# Mutating a minibinder against a TonB-dependent receptor plug domain-containing protein

The target was a TonB-dependent receptor plug domain-containing protein from Hymenobacter crusticola.

Target sequence: MAAAETEGSASLLRVTTVRGRILDEEGKPLIGATVLQKGSFYGVSTDAKGEYSLRVPANQPVTLQYGYGGYTDEEVHVKGGTTANMTLVPRQKEAKVKKHRWFIF

Starting binder sequence: SEEEEEFLPPGSPEELMFVMAEQMREFQRFHNEFQDYLREDAPESSPEERERYIRGYRNYADFFRRFMEEMMRQMQQ

Predicted complex (target, then binder):
Amino acid sequence: MAAAETEGSASLLRVTTVRGRILDEEGKPLIGATVLQKGSFYGVSTDAKGEYSLRVPANQPVTLQYGYGGYTDEEVHVKGGTTANMTLVPRQKEAKVKKHRWFIF
Amino acid sequence: SEEEEEFLPPGSPEELMFVMAEQMREFQRFHNEFQDYLREDAPESSPEERERYIRGYRNYADFFRRFMEEMMRQMQQ
């Protein structure tokens, strides 16, 4: 009986916003850094202050992927409606640089 | 405030086209802001500040190019 009830009531999606700022190690904004919701094609970039705003499904955990060319990729797990600030560090020159892209595609 | 969103089948051509349109609007917005920066703020900016903005635009443009290539590939598959 619960399965039929679940099917009938799951049609509405509430969204909320995750906001944050992306900085380098010196505390300077990373402009044009990308923030992607893992498992989707939705993403945004940071503005001149290093700030971003991304809509995500409410009340469920999401994984955000942060990227900037020449910098190490990062992931965070956030709960809906939180602030997620990030500091990215430059990628080391070492031979391990043959990484996949930090985007899902 | 709450928003209700129209549901599209995951992976459908309709979802892919909607996502592409959203990303095109986001890139156009960033591009317009970059053009405003070049006209209004860049002449008074330090060389280091200008380089950060130029690098940022380049980074996002590269991301957008790869995003569009992948979307086109998915629509062919």

All structures and binding effects described here, however plausible, were computed rather than measured.

## Ser1 to Phe, Asn59 to Asp

The starting binder served as the initial working design. Its Ser1 had no stable contact, while its Asn59, in the second helix, hydrogen-bonded to the backbone of target Gly32 and Gly69 and lay against Tyr68. The mutant underperformed it by far in silico and could not be placed reliably on the target. Asp lacks the amide hydrogens of Asn, a possible cause, though the two mutations were not separated.

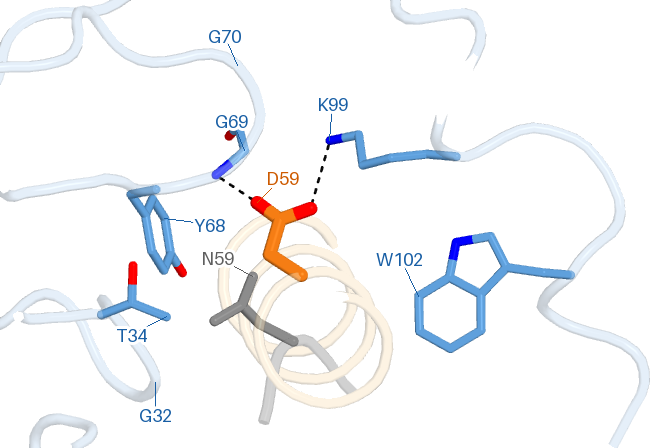
Binder Asn59 to Asp near target Gly32, Tyr68 and Gly69, with the old side chain gray, the new one orange and the target's residues blue. Here and below, any dashes link polar atoms that lie close in one sampled model; a bond that most other predictions lack is treated as absent in the text.

## Glu3 to Asp, Asn59 to Asp, Phe63 to Met

Binder Glu3 grazed target Arg14 and Val15, Asn59 held its backbone hydrogen bonds, and Phe63 rested on target Thr34, Leu36, Phe103 and Phe105. In silico this mutant underperformed badly. No dependable binding mode emerged, and suspicion fell on Asp59, shared with the previous mutant.

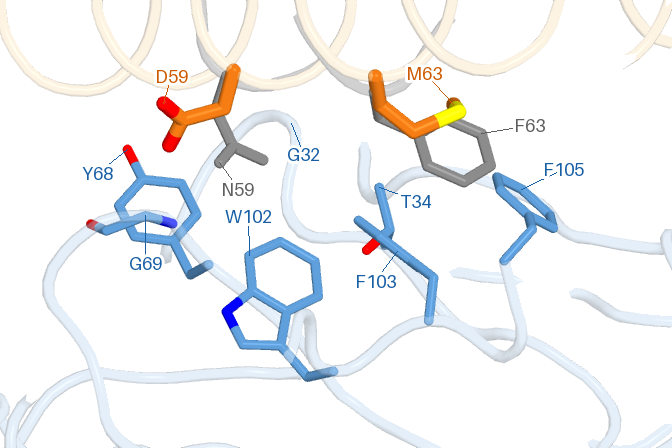
Phe63 to Met and Asn59 to Asp, overlaid on the earlier pose near target Gly32, Thr34, Gly69 and Phe103.

## Glu3 to Asp, Glu5 to Ala, Glu70 to Pro

Binder Glu3 was peripheral, but its strand neighbour Glu5 touched target Val15 and formed a salt bridge with target Arg55. Binder Glu70 leaned on target Phe105. The mutant underperformed in silico, and its placement was uncertain. Ala cannot form a salt bridge and Pro disrupts helices, so either could have contributed.

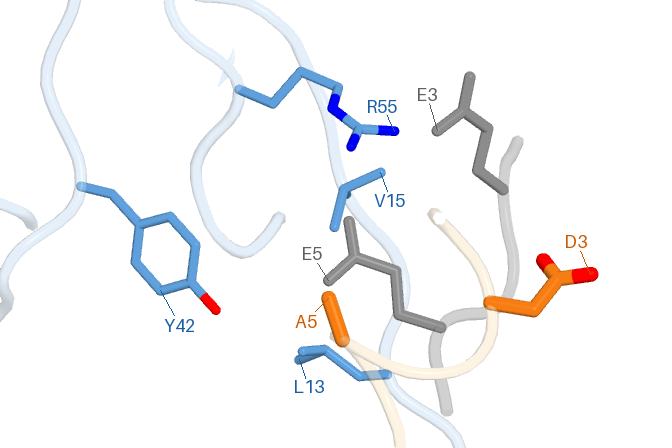
Glu5 to Ala and Glu3 to Asp, overlaid on the earlier pose near target Leu13, Val15 and Arg55.

## Val19 to Ile, Tyr53 to Trp

Val19, in the binder's first helix, sat against target Phe41 and Tyr42; Tyr53, in the second, covered target Ile31 and Ala48. The pair outperformed the starting binder in silico, and both mutations entered the working design. The larger side chains kept the same partners, perhaps covering these hydrophobic patches more fully. Binder residues 3, 5 and 7 also gained backbone hydrogen bonds to target Val15, Leu13 and Ser11, pairing the two chains like strands in a sheet.

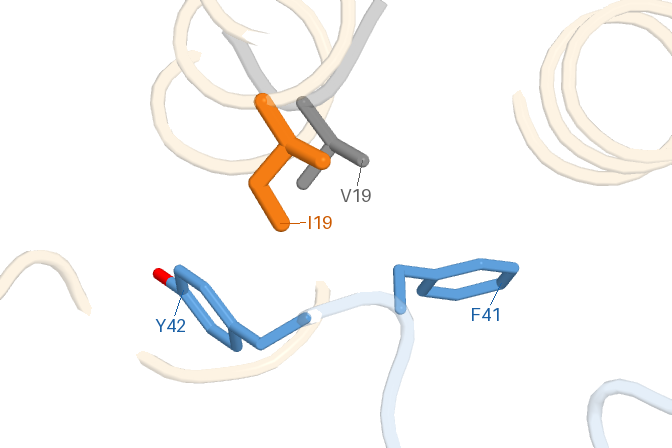
Val19 to Ile beside target Phe41 and Tyr42.

## Phe18 to Trp, Glu26 to His, Glu70 to Met

In the working design, binder Phe18 and Glu26 had no lasting contacts, and Glu70 now lay on target Phe41. This combination underperformed in silico. Trp18 reached target Tyr42 and Arg55, His26 met Val44, and Met70 stayed on Phe41. However, the binder shifted and lost its three strand-pairing hydrogen bonds, which may have outweighed the added packing.

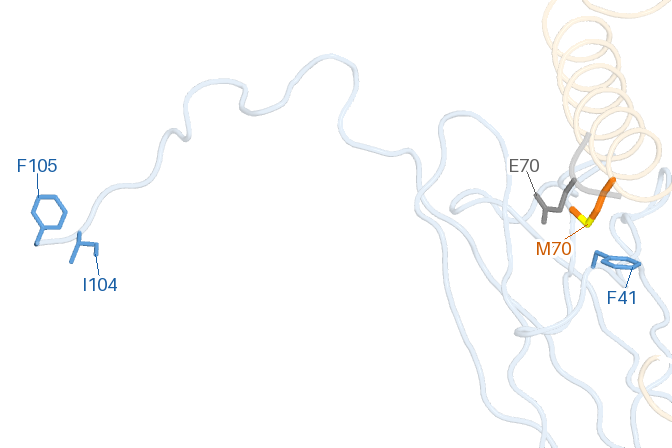
Glu70 to Met near target Phe41, Ile104 and Phe105.

## Glu6 to Gln, Trp53 to Met, Tyr60 to Asn

Binder Glu6 contacted target Ala10, Trp53 spanned Ile31 and Ala48, and Tyr60 rested on Ser45. The working design outperformed this mutant in silico. Gln6 only brushed the target, Met53 gave up Ala48, and Asn60 hydrogen-bonded to Ser45. That bond was probably poor compensation for two aromatic rings.

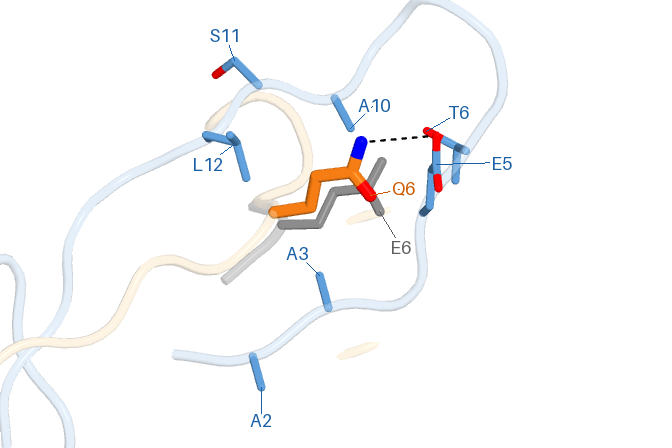
Glu6 to Gln near target Ala10 and Ser11.

## Phe7 to Asp, Pro9 to Glu, Asn59 to Gln

In the binder's loop, Phe7 touched target Leu13 and bonded to the Ser11 backbone, while Pro9 met Ser9. Binder Asn59 bridged target Gly32 and Gly69. The mutant underperformed severely in silico. Both loop positions disengaged, the binder moved and its strand pairing was lost. Gln59 retained target Tyr68 but neither hydrogen bond, suggesting that an amide one carbon longer did not fit the site.

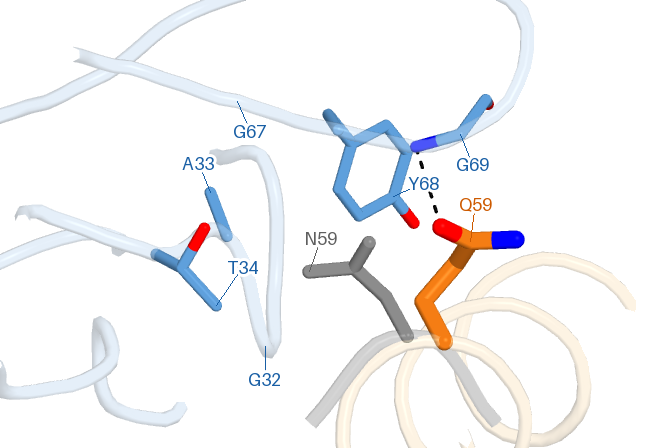
Asn59 to Gln near target Gly32, Tyr68 and Gly69.

## Phe7 to Tyr, Glu22 to Thr, Phe67 to Tyr

Binder Phe7 lay along target Ser11 and Leu13, Glu22 formed a salt bridge with target Arg55, and Phe67 packed against Phe41. In silico the mutant roughly matched the working design, which was retained. Tyr7 touched only Ser11 and Thr22 lost the bridge, while Tyr67 added a hydrogen bond to the Phe41 backbone. Gains and losses may have cancelled.

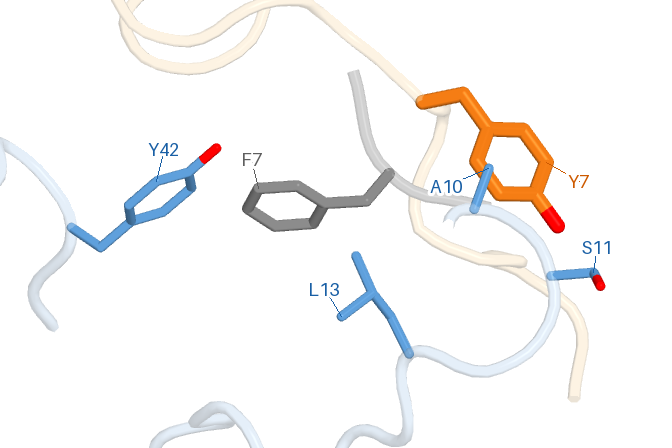
Phe7 to Tyr near target Ser11 and Leu13.

## Phe7 to Leu, Asn59 to Lys

Binder Phe7 engaged target Ser11 and Leu13, and Asn59 the backbone at Gly32 and Gly69. By a wide margin, the mutant underperformed in silico. No trustworthy complex was predicted. Long, charged Lys seemed a poor substitute for a short amide, although Leu7 could also have mattered.

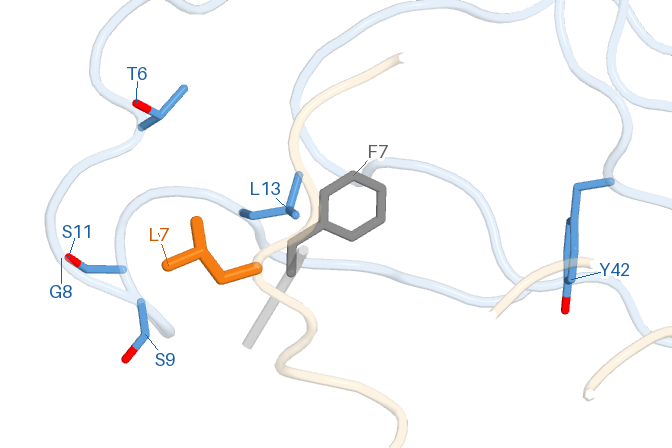
Phe7 to Leu near target Ser11, Leu13 and Tyr42.

## Glu15 to Asp, Glu70 to Pro

Binder Glu15 hydrogen-bonded to target Tyr42, and Glu70 rested on the neighbouring Phe41. Together the mutations underperformed heavily in silico. Neither new residue held a contact, and the binder shifted and lost backbone bonds to target Val15 and Leu13. Asp may have been too short, and Pro probably distorted the second helix.

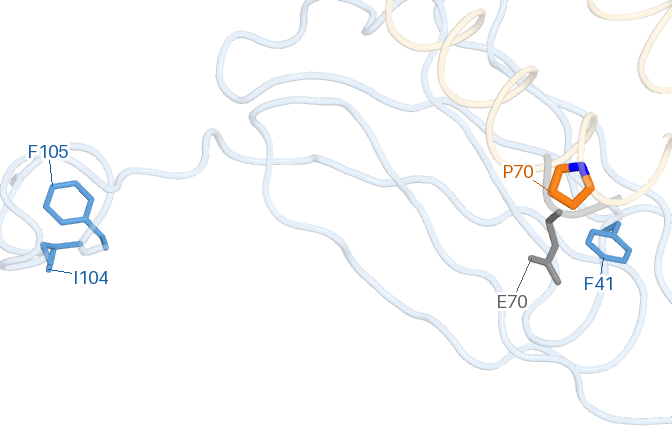
Glu70 to Pro near target Phe41 and Phe105.

## Glu6 to His, Ile19 to Leu, Phe63 to Ile

Binder Glu6 touched target Ala10, Ile19 both Phe41 and Tyr42, and Phe63 Thr34. The result underperformed greatly in silico. His6 skimmed target Leu12 and Leu13, Ile63 kept Thr34, and Leu19 lost Phe41. The binder shifted, gaining helix contacts but losing its strand pairing. Since Val and Ile at position 19 had each reached both target rings, branching close to the backbone may have mattered there.

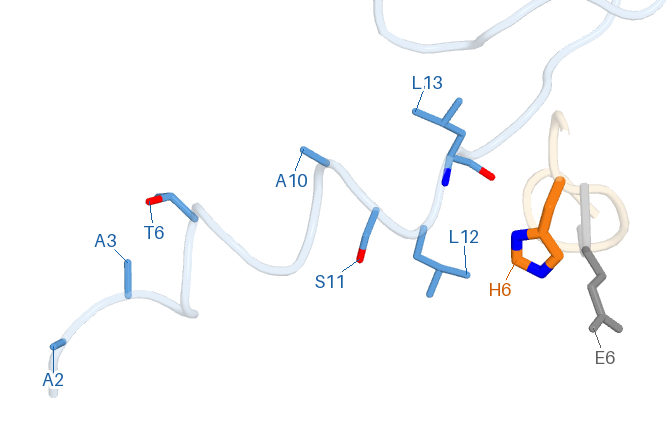
Glu6 to His near target Ala10, Leu12 and Leu13.

## Glu26 to His, Phe67 to Arg, Glu70 to Met

Binder Glu26 had no regular partner, while Phe67 and Glu70 both lay on target Phe41. This mutant outperformed the working design in silico, and all three mutations were carried forward. His26 hydrogen-bonded to target Tyr42 and touched Val44, and Met70 offered Phe41 a nonpolar side chain. Arg67 stretched along target Leu36 and Phe41 and bonded to the Ser40 backbone, combining a hydrocarbon stem with a hydrogen-donating tip. His26 and Met70 had underperformed alongside Trp18, so the difference lay in adding Arg67, keeping Phe18, or both.

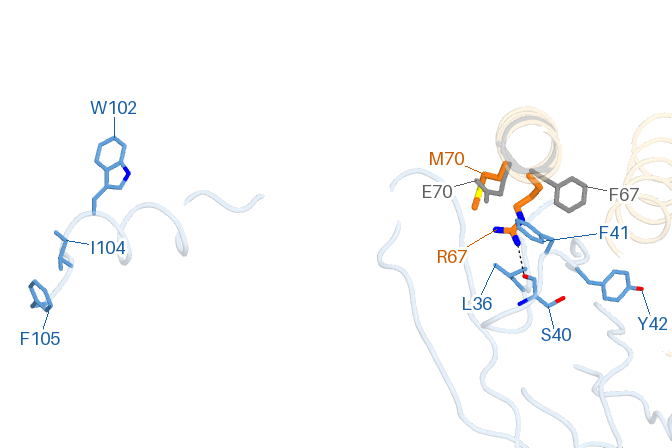
Phe67 to Arg and Glu70 to Met near target Leu36, Ser40 and Phe41.

## Glu6 to Leu, Met24 to Arg, Gln74 to Arg

Binder Glu6 lay against target Ala10, Met24 was off the interface, and Gln74 just reached Phe41. In silico the mutant outperformed the working design and replaced it. Leu6 and Arg24 made no persistent contact and Arg74 only grazed Phe41, so the contacts did not explain the gain.

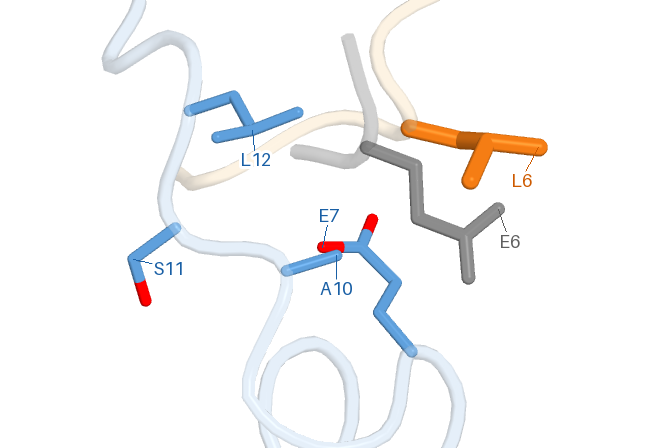
Glu6 to Leu near target Ala10, Ser11 and Leu12.

## Ser1 to Asp, Phe7 to Asp

Both binder residues were now marginal, Ser1 near target Val15 and Thr16, and Phe7 near Leu12 and Leu13. The mutant underperformed in silico. Asp1 brushed target Gly81 and Asp7 found no partner. The binder shifted, gaining salt bridges to target Arg14 and Arg55 while losing some helix packing on Thr34 and Ser45, but these changes gave no clear explanation.

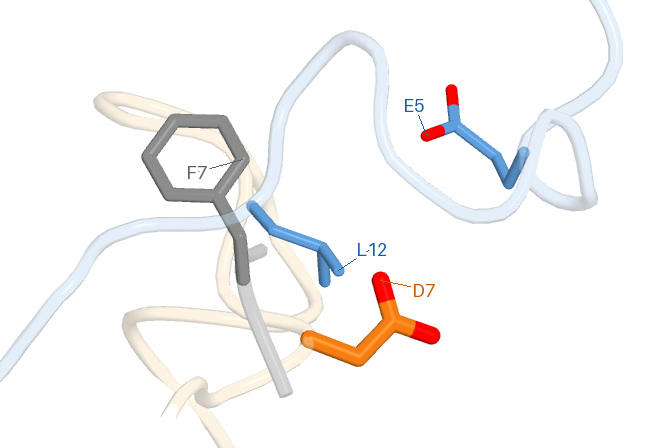
Phe7 to Asp near target Glu5 and Leu12, with the old binder overlaid on the new pose.

## Glu2 to Asp, Leu8 to Ile, Glu51 to Gln

Binder Glu2 touched target Ala58 and hydrogen-bonded to the target's Asn59; binder Leu8 and Glu51 had no steady partners. The mutant performed on a par with the working design in silico and was not adopted. The pose moved and none of the new residues engaged the target, suggesting that the Glu2 contacts were dispensable.

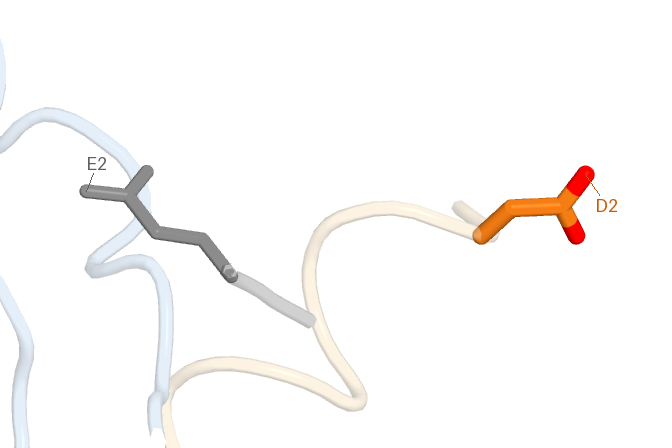
Glu2 to Asp, with the old binder overlaid on the new pose and no target residue close enough to draw.

## His26 to Gln, Glu48 to Arg, Asn59 to Phe

Binder His26 now lay over target Val44 and Ser45, Glu48 was free, and Asn59 still bonded to target Gly32 and Gly69. These mutations underperformed in silico. Gln26 kept only Val44, Arg48 stayed free, and the first helix rearranged its contacts around target Tyr42. Phe59 spread across target Thr34, Gly67, Tyr68 and Gly69, but its packing apparently could not replace the hydrogen bonds.

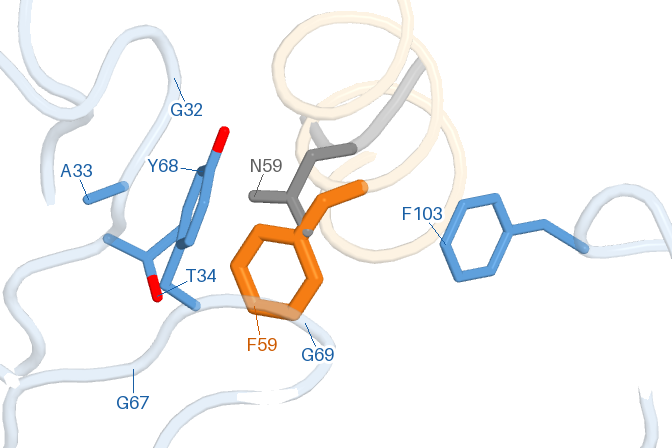
Asn59 to Phe near target Thr34, Gly67, Tyr68 and Gly69.

## Glu3 to Met, Asn59 to Phe, Met71 to Tyr

Binder Glu3 paired with the target Val15 backbone and formed a salt bridge with target Arg55. Binder Asn59 held the two target glycines, and Met71 touched Phe41. In silico, the working design far outperformed this mutant. Met3 moved to target Ala58 as binder Glu4 took over its bonds, and Tyr71 bonded to the Phe41 backbone. Phe59 again packed without hydrogen bonding, a likely cost, possibly compounded by the slipped strand.

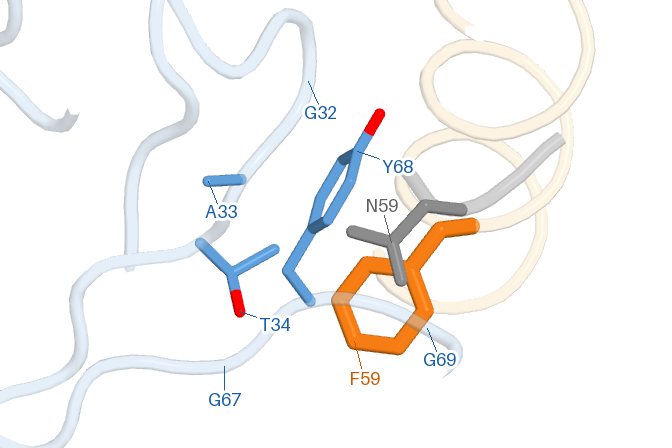
Asn59 to Phe beside target Gly32, Thr34, Tyr68 and Gly69.

## Phe7 to Asp, Gln23 to Ser

Binder Phe7 skirted target Leu12 and Leu13, while Gln23 lay on Tyr42 and bonded to the Gly43 backbone. The mutant ran about level with the working design in silico and was not kept. Asp7 touched Leu12, and Ser23 scarcely reached Tyr42. The binder shifted and lost some packing on target Thr34 and Ser45, perhaps offset by new bonds from its Glu4 to target Val15 and Arg55. Phe7 thus appeared replaceable in this setting.

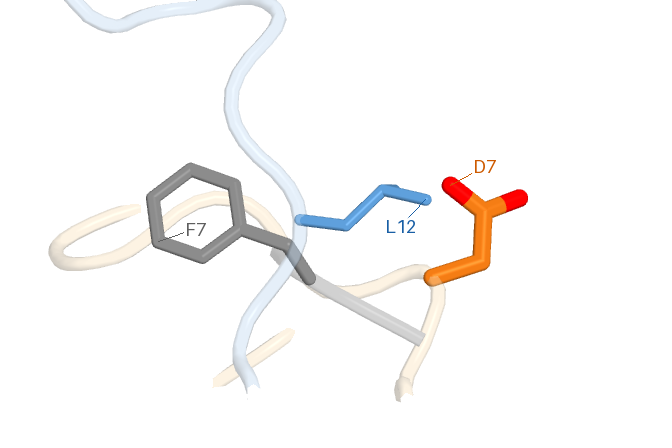
Phe7 to Asp beside target Leu12, with the old binder overlaid on the new pose.

## The final design and the target's preferences

The best design carried Glu6 to Leu, Val19 to Ile, Met24 to Arg, Glu26 to His, Tyr53 to Trp, Phe67 to Arg, Glu70 to Met and Gln74 to Arg. It far outperformed the starting binder in silico, with a confidently predicted interface.

Final binder sequence: SEEEELFLPPGSPEELMFIMAEQRRHFQRFHNEFQDYLREDAPESSPEERERWIRGYRNYADFFRRRMEMMMRRMQQ

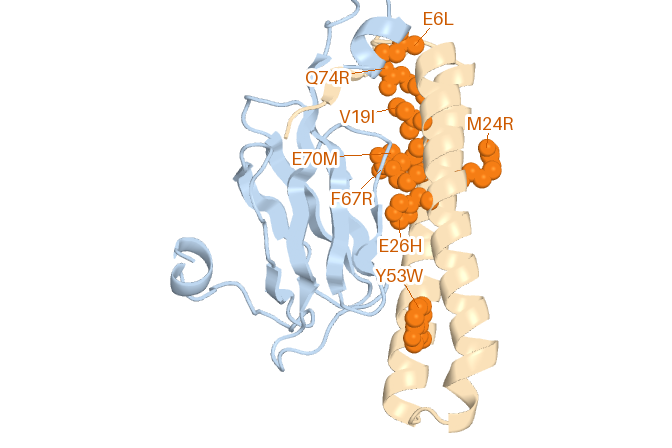
The final complex, with the target pale blue, the binder pale orange and the side chains that differ from the start as orange spheres.

The predictions most consistently favored Asn at binder position 59, a short, neutral amide bonded to the backbone of target Gly32 and Gly69. Every mutant with Asp, Gln, Lys or Phe there underperformed, although each carried other mutations too.

They also favored nonpolar cover for target Phe41 and Tyr42, with binder Ile19 touching both rings and Leu16, Met70 and Met71 surrounding Phe41. Binder Arg67 added packing and backbone hydrogen bonds there. Rings suited the other patches: binder Phe30 and Trp53 at target Ile31, and His26, Tyr60 and Phe63 across target Thr34 and Gly43 to Ser45. Along the binder's strand, the favored arrangement had Glu3 and Glu5 pairing with the backbone of target Val15 and Leu13 and forming salt bridges with target Arg55.

The predictions argued against Pro at binder position 70, against trading the rings at 53 and 60 for smaller residues, and against extra side-chain contacts gained at the expense of strand pairing.